A tyrosine on a helix of the target, a DUF6922 domain-containing protein from the Microgenomates group, sits among several side chains of the starting nanobody (VHH). All structures and binding outcomes here are computed predictions, with no affinity measurements behind them.

Target: MSNQTLPEYVTKYFWGDDLSQLSLENNESYIVQTILNIGDQQAVKWLLSAVDRSSIINRLPQLKLTPQSANFWNIYLS

Starting nanobody: QVQLVETGGGLVQPGGSLRLSCTASGFSSGLLAMTWYRQAPGKQRELVAVIDLLGPSINYTDSVRGRFTISRDNTKNMVYLQMNSLKPEDTAVYYCNVFGSSSWGQGTQVTVSS

Backbone model:
């Protein structure tokens, strides 16, 4: 199952990107990292429904998260 | 806007118990999570406990697992933190919050000292 369209409440975090080329299929780590660091509740809910929780958990050690985001997400997803 | 009021802190001996309460209001519907954080002097605020409201899971930082219990009373918009077997290292100001809020309450001081 994939969601091919990024909603506007998600794409607002990707200023400077070519939105026609931005997709979960090609940019999953980048999108996950960005939303976990700066996404609001709506964007985060979208991410958690669009990407498997286990995929996010497996990526966490490799993501460049702020200390605050890393503290929250490592506990929340544990 | 989001308003948070923490109560229930106090001075307690090691091994003792306290129950913290939080009234949270002004948040949007469909809230993802409710949390307790703490901040000791000179340290960064750290997450202690979280209730995931999208799925029925509860998670804790390792140092409090088995001693602290977060819970929620849906009928009163209240969140609680039951703290048992308290240790001096639990001394901190405790804050509740909701996911996505940049607003913080004044917190409630917990001091564990013999």
């Amino acid at each position: 199952m994939s969601n091919q369209t990024l909603p506007e409440y998600v794409t607002k975090y990707f200023w400077g990107d070519d939105l026609s080329q931005l997709s979960l299929e090609n940019n999953e780590s980048y999108i996950v990292q960005t939303i976990l660091n700066i996404g609001d509740q709506q964007a985060v809910k979208w991410l958690l429904s669009a990407v498997d929780r286990s995929s996010i958990i497996n990526r966490l050690p490799q993501l460049k998260l702020t200390p605050q985001s890393a503290n929250f997400w490592n506990i929340y997803l544990s | 806007q989001v308003q948070l009021v923490e109560t229930g802190g106090g001075l307690v001996q090691p091994g003792g118990s306290l129950r913290l309460s939080c009234t949270a209001s002004g948040f949007s519907s469909g809230l993802l999570a409710m949390t307790w954080y703490r901040q000791a002097p000179g340290k960064q605020r750290e997450l202690v406990a979280v209730i995931d409201l999208l799925g029925p899971s509860i998670n804790y930082t390792d140092s409090v697992r088995g001693r602290f219990t977060i819970s929620r009373d849906n009928t009163k918009n209240m969140v609680y933190l039951q703290m048992n077997s308290l240790k001096p290292e639990d001394t901190a100001v405790y804050y509740c919050n909701v996911f996505g809020s940049s607003s913080w309450g004044q917190g409630t001081q917990v001091t564990v000292s013999s």

Numbering runs sequentially along each chain, without an antibody scheme. The tyrosine is target Tyr76, met by the binder's CDR1 and CDR2 loops, while CDR3 covers target Gln41, Val44, Phe72 and Trp73. Each round makes substitutions in the incumbent, the best binder so far.

## Round 1: Gly30Phe, Val50Ile

In CDR1, Gly30 makes a backbone hydrogen bond to target Lys45; in CDR2, Val50 rests against target Tyr76. Enlarging both is predicted to be strongly deleterious. No reliable pose emerges, so crowding is only a possible explanation, and the starting design stays.

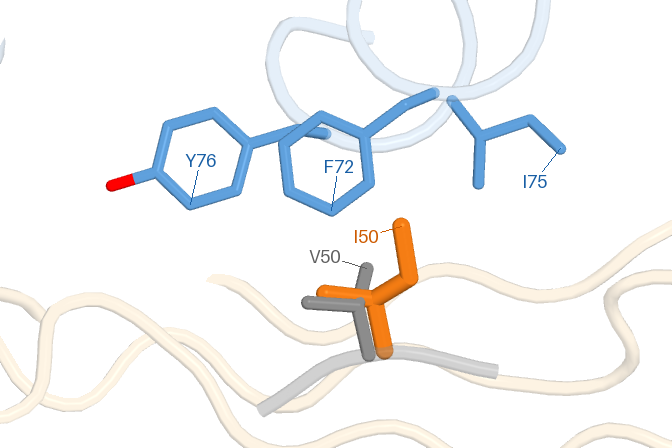
Val50Ile beside target Phe72, Ile75 and Tyr76, with the old side chain gray, the new one orange and target residues blue. The close-ups each come from a single predicted structure, whose polar contacts are dashed; a bond that most other predictions lack is treated as absent in the text.

## Round 2: Leu31Thr, Leu54Gln

Two leucines become polar: Leu31, which grazes target Gln41 and Lys45, and Leu54, which lies against that lysine. Predicted binding is improved, and this becomes the incumbent. Gln54 keeps the lysine contact, Thr31 brushes target Gln41, and binder Leu32 stops packing there. Polar side chains may suit this polar edge better, though neither substitution is tested alone.

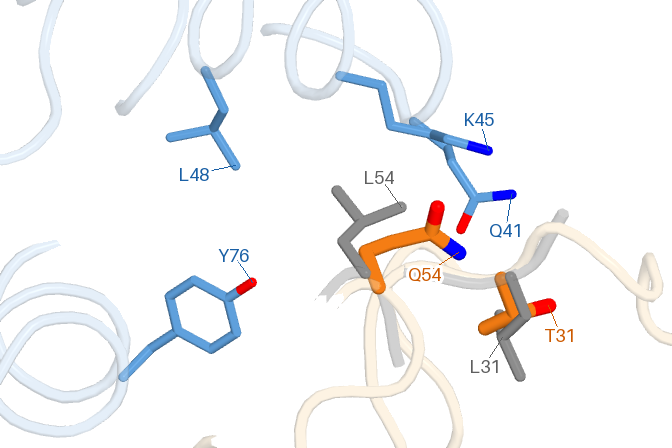
Leu54Gln and Leu31Thr with target Gln41, Lys45, Leu48 and Tyr76.

## Round 3: Val50Met, Phe99Val

Val50 touches target Tyr76, while Phe99 in CDR3 spans target Gln41, Val44, Phe72 and Trp73. The pair is predicted to destabilize the complex severely and is dropped. The binder cannot be placed with confidence; valine is plausibly too small to cover this largely hydrophobic patch.

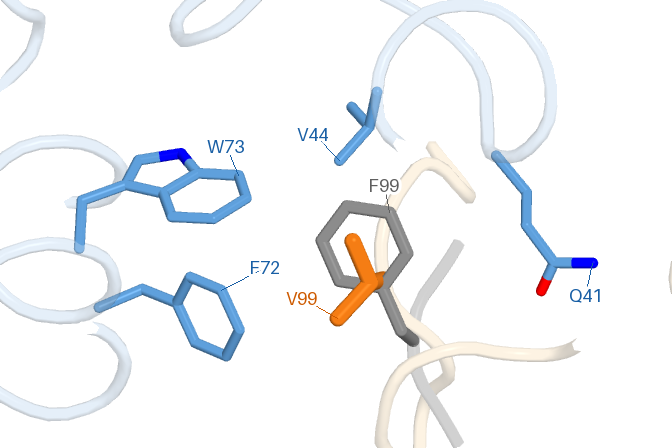
Phe99Val with target Gln41, Val44, Phe72 and Trp73.

## Round 4: Gly30His, Asp52Asn

Gly30 bonds through its backbone to target Lys45, and Asp52 both touches and hydrogen-bonds to target Tyr76. Predicted binding is sharply reduced, so the incumbent stands. Both new residues keep these contacts, leaving the result unexplained; histidine's bulk or the lost negative charge could matter.

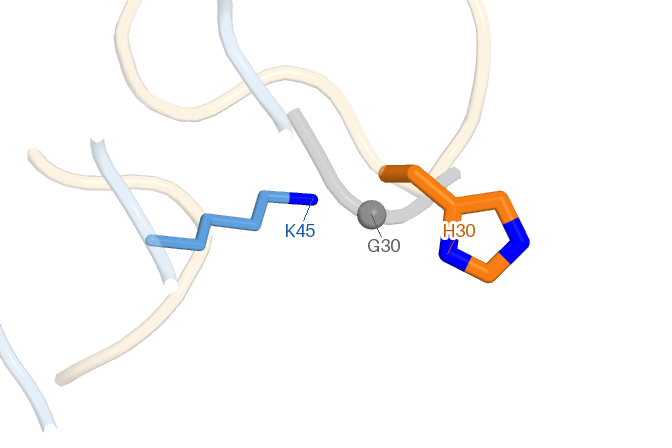
Gly30His beside target Lys45.

## Round 5: Gly30Asn, Val50Pro, Ser57Thr, Phe99His

Gly30 meets target Lys45, Val50 meets target Tyr76, Ser57 skims target Arg53, and Phe99 covers the hydrophobic patch. Together the substitutions are predicted to be highly deleterious, and none is kept. There is no dependable pose. Proline may distort the binder's strand, and histidine may be too polar for the patch.

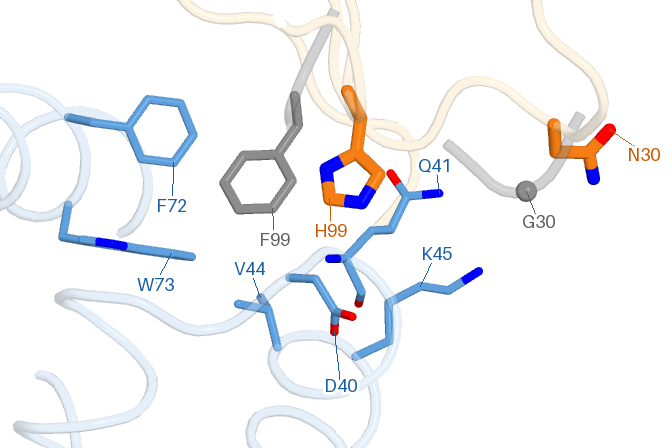
Phe99His and Gly30Asn, overlaid on the earlier pose, with target Gln41, Lys45, Phe72 and Trp73.

## Round 6: Gln54Glu, Gly100Arg

Gln54 lies against target Lys45, while Gly100 in CDR3 has no lasting partner. These substitutions are predicted to stabilize the complex, and both carry forward.

Glu54 forms a salt bridge with the lysine. Arg100 lies on target Ile38 and hydrogen-bonds to the backbone of target Ile35, Leu36 and Gly39. A helix ends here, and its exposed carbonyls probably suit arginine's positive, hydrogen-donating tip. Binder Thr31 and Phe99 also gain contacts with target Gln41, while at target Tyr76 binder Asn59 gains packing and Ala33 loses it. Either substitution could drive the gain.

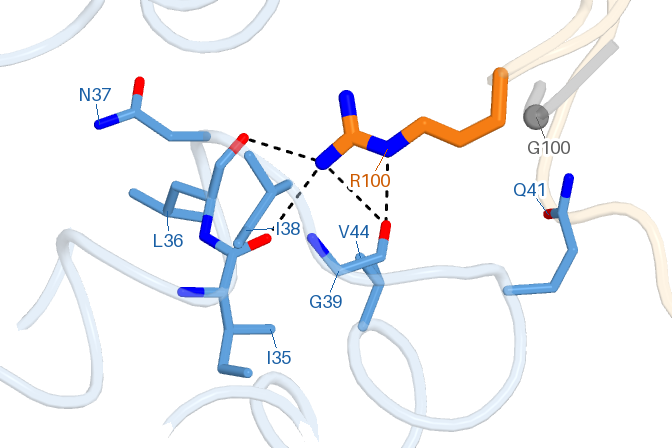
Gly100Arg with target Ile35, Leu36, Ile38 and Gly39.

## Round 7: Thr31Leu, Asp52Glu, Glu54Tyr, Phe99Ile

The old residues engage target Gln41, Tyr76, Lys45 and the hydrophobic patch, respectively. Predicted binding is greatly reduced, and the set is discarded. Glu52 still bonds to the tyrosine and adds a salt bridge to target Arg53, but Leu31 loosens, Tyr54 finds no steady partner, and Ile99 misses target Val44 and Trp73. These losses apparently outweigh the new bridge.

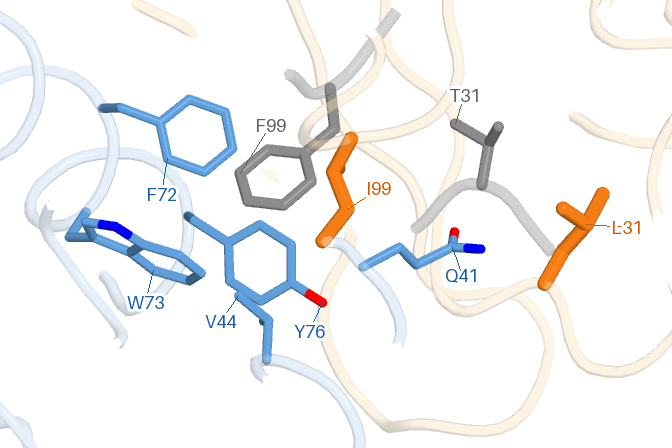
Phe99Ile and Thr31Leu with target Gln41, Val44, Phe72, Trp73 and Tyr76.

## Round 8: Thr31Ser, Asn59Leu

Thr31 touches target Gln41. Asn59 rests on target Ile75 and Tyr76, hydrogen-bonding to the latter's backbone and to target Ser78. The change is predicted to be strongly deleterious and is not adopted. No trustworthy pose results; leucine's inability to make side-chain hydrogen bonds is a likely contributor.

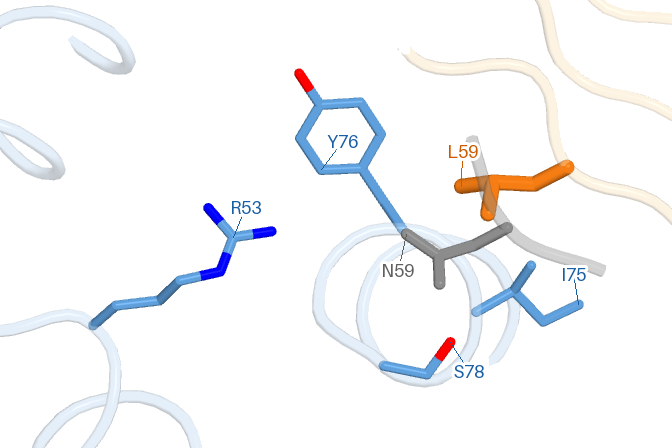
Asn59Leu with target Arg53, Ile75, Tyr76 and Ser78.

## Round 9: Ser28Thr, Glu54Phe, Ile58Lys, Arg100Gly

Ser28 and Ile58 lack steady contacts, whereas Glu54 pairs with target Lys45 and Arg100 holds the helix end. The combination is predicted to destabilize the complex greatly, so the incumbent remains. Phe54 only grazes the lysine, and the other new residues make no persistent contact. Losing the salt bridge and the arginine's bonds is the probable cost.

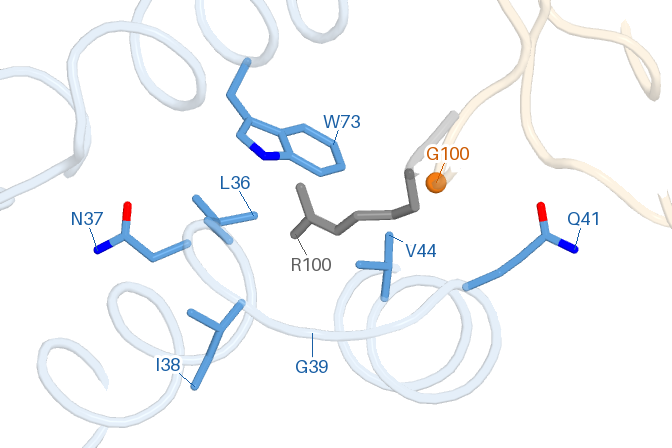
Arg100Gly with target Leu36, Asn37, Ile38 and Gly39.

## Round 10: Gly30Asp, Gly55Ser, Pro56Glu, Ser102Asn

Of these positions, only Gly30 has a steady contact, its backbone bond to target Lys45. The set is predicted to be beneficial and becomes the incumbent. Asp30 keeps that bond and leans on target Gln41, while the other three stay unengaged. Binder Thr35 gains target Phe72, although Asn59 and Phe99 each lose some packing. Added negative charge near the lysine may help, but no substitution can be credited alone.

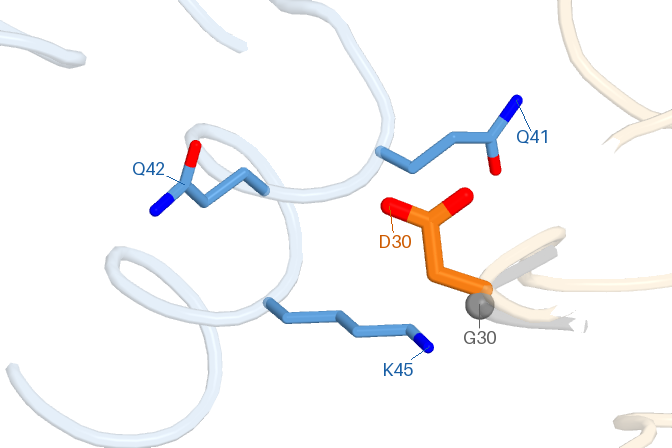
Gly30Asp with target Gln41, Gln42 and Lys45.

## Round 11: Leu32Trp, Phe99Leu

Leu32 sits against target Lys45 and Tyr76, Phe99 covers the hydrophobic patch, and both make backbone bonds to target Gln41. Predicted binding is much reduced, and neither substitution is retained. Both bonds vanish, Leu99 keeps only target Phe72, and Trp32 takes over target Val44 and Trp73. Binder Asp30 also loses its contacts, suggesting that the bulky indole shifts CDR1.

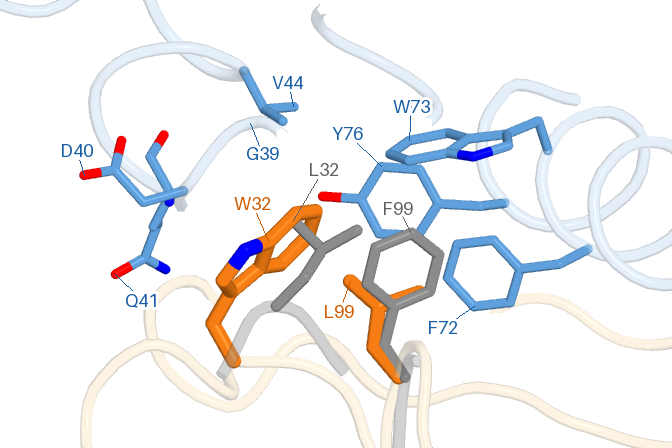
Leu32Trp and Phe99Leu, with the old binder overlaid on the new pose, near target Gln41, Val44, Phe72 and Trp73.

## Round 12: Thr31Ser, Thr35Val

Thr31 rests on target Gln41 and Thr35 on target Phe72. These conservative substitutions are predicted to be deleterious, and the incumbent holds. Val35 keeps its contact, but binder Ser31 and Asp30 no longer sit firmly against the glutamine. Threonine's methyl group at position 31 may help seat the loop.

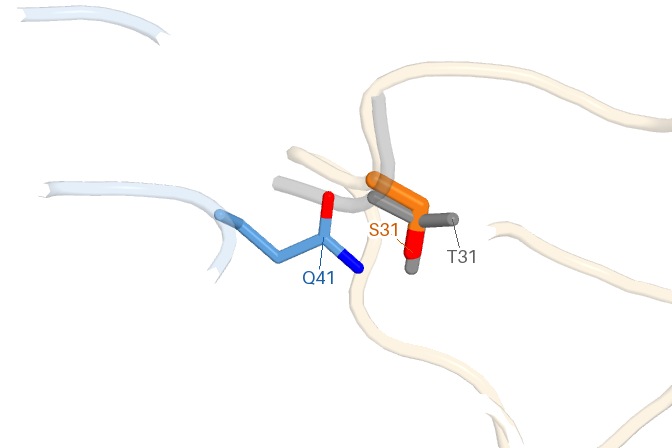
Thr31Ser beside target Gln41.

## Round 13: Asp30Glu, Leu32Phe, Asn59Asp, Phe99Ile

All four old residues make hydrogen bonds, variously to target Gln41, Lys45, Tyr76 and Ser78. Replacing them is predicted to destabilize the complex severely, and the variant is dropped. All those bonds disappear. Phe32 reaches target Val44 and Leu48, but Ile99 again misses target Trp73; extra hydrophobic contact seems insufficient compensation.

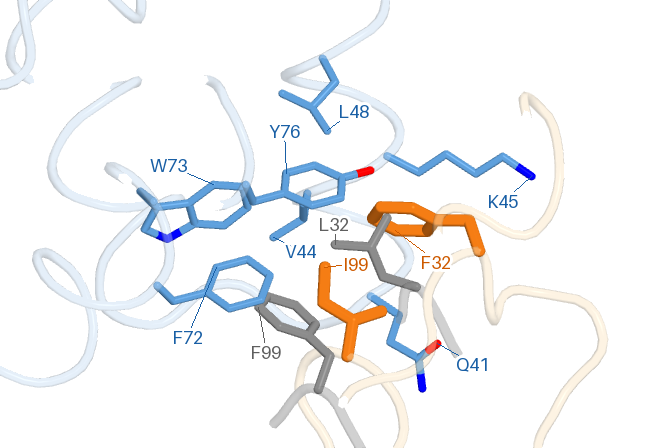
Leu32Phe and Phe99Ile with target Val44, Leu48, Phe72, Trp73 and Tyr76.

## Round 14: Leu32Thr, Arg100Ile

Leu32 links target Gln41, Lys45 and Tyr76, while Arg100 bonds to the helix end. Predicted binding is sharply reduced, leaving the incumbent in place. Thr32 retains only the lysine, and Ile100 lies against target Asp40 and Gln41. Threonine is probably too short, and isoleucine cannot supply arginine's hydrogen bonds.

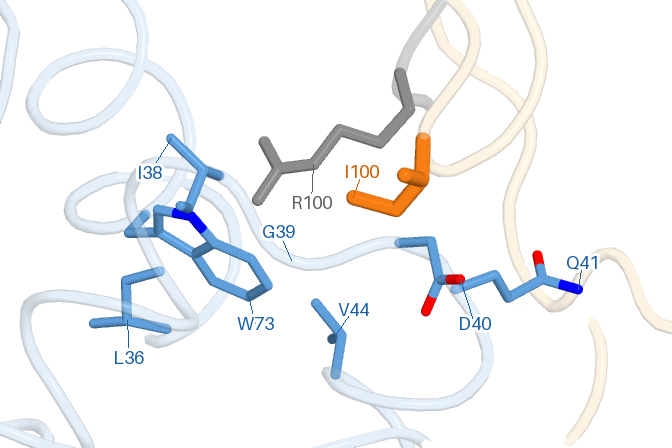
Arg100Ile with target Leu36, Ile38, Gly39, Asp40 and Gln41.

## Round 15: Thr31Ile, Ser55Gly

Thr31 contacts target Gln41; Ser55 has no regular partner. The pair is predicted to be highly deleterious and is set aside. Ile31 merely brushes target Gln41 and Lys45, and binder Asp30 loses its packing. Such small changes do not fully explain the drop, though glycine may also loosen CDR2.

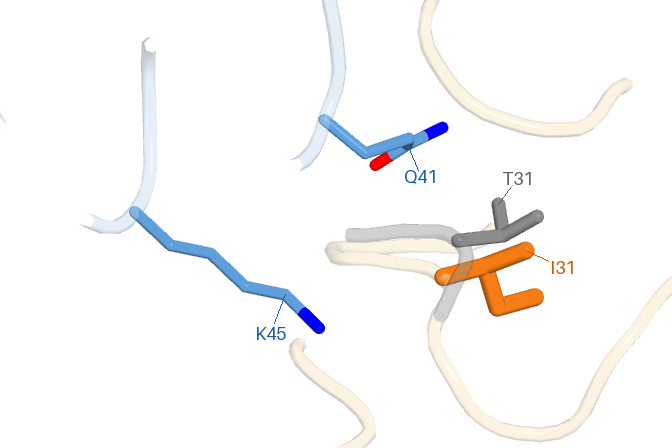
Thr31Ile with target Gln41 and Lys45.

## Round 16: Glu54Tyr, Asn59Val

In this incumbent Glu54 only grazes target Lys45, while Asn59 touches target Ile75 and bonds to target Tyr76 and Ser78. Predicted binding is greatly reduced, so neither substitution carries forward. As in round 8, a variant with a nonpolar residue at 59 yields no reliable pose, suggesting that asparagine's hydrogen bonds matter.

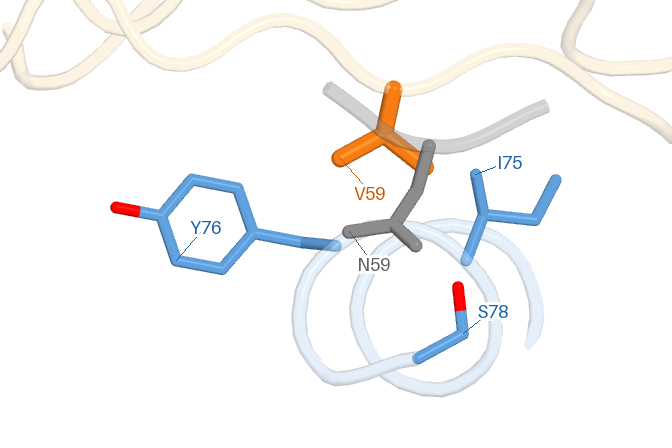
Asn59Val with target Ile75, Tyr76 and Ser78.

## Round 17: Asp30Thr, Ala33Arg

Asp30 engages target Gln41 and Lys45, and Ala33 lightly touches target Tyr76. The substitutions are predicted to destabilize the complex strongly and are rejected. The pose is uncertain, but arginine may crowd the tyrosine, and the more positive loop may repel the lysine.

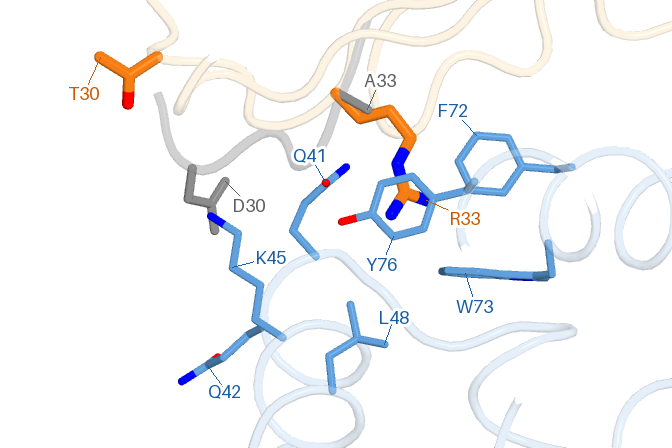
Ala33Arg and Asp30Thr, overlaid on the earlier pose, with target Gln41, Lys45 and Tyr76.

## The resulting design

The round 10 design is the best overall, with predicted binding greatly improved over the start and a confidently modelled interface. It carries Gly30Asp, Leu31Thr, Leu54Glu, Gly55Ser, Pro56Glu, Gly100Arg and Ser102Asn.

Final nanobody: QVQLVETGGGLVQPGGSLRLSCTASGFSSDTLAMTWYRQAPGKQRELVAVIDLESESINYTDSVRGRFTISRDNTKNMVYLQMNSLKPEDTAVYYCNVFRSNSWGQGTQVTVSS

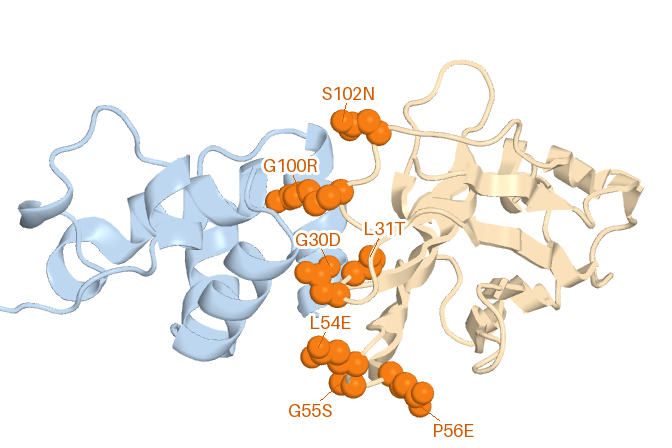
The final complex, target pale blue and binder pale orange, with side chains that differ from the start as orange spheres.

## What this target wants

The predictions favor a binder with Phe99 over target Val44, Phe72 and Trp73, and Arg100 donating hydrogen bonds to the neighboring helix end. Around target Tyr76, they favor the binder's medium-sized aliphatic Leu32 and Val50, small Ala33, and hydrogen-bonding Asp52 and Asn59. Framework Leu47, never varied, adds contact with target Asn71, Phe72 and Ile75. Toward target Gln41 and Lys45, the preferred binder residues are polar or acidic: Asp30, Thr31 and Glu54.

Because substitutions always come in groups, each positional preference is an inference. With that limit, the predictions argue against binders that shrink Phe99, remove Arg100, resize Leu32, make position 59 nonpolar, or put larger hydrophobic side chains at 31 or 54.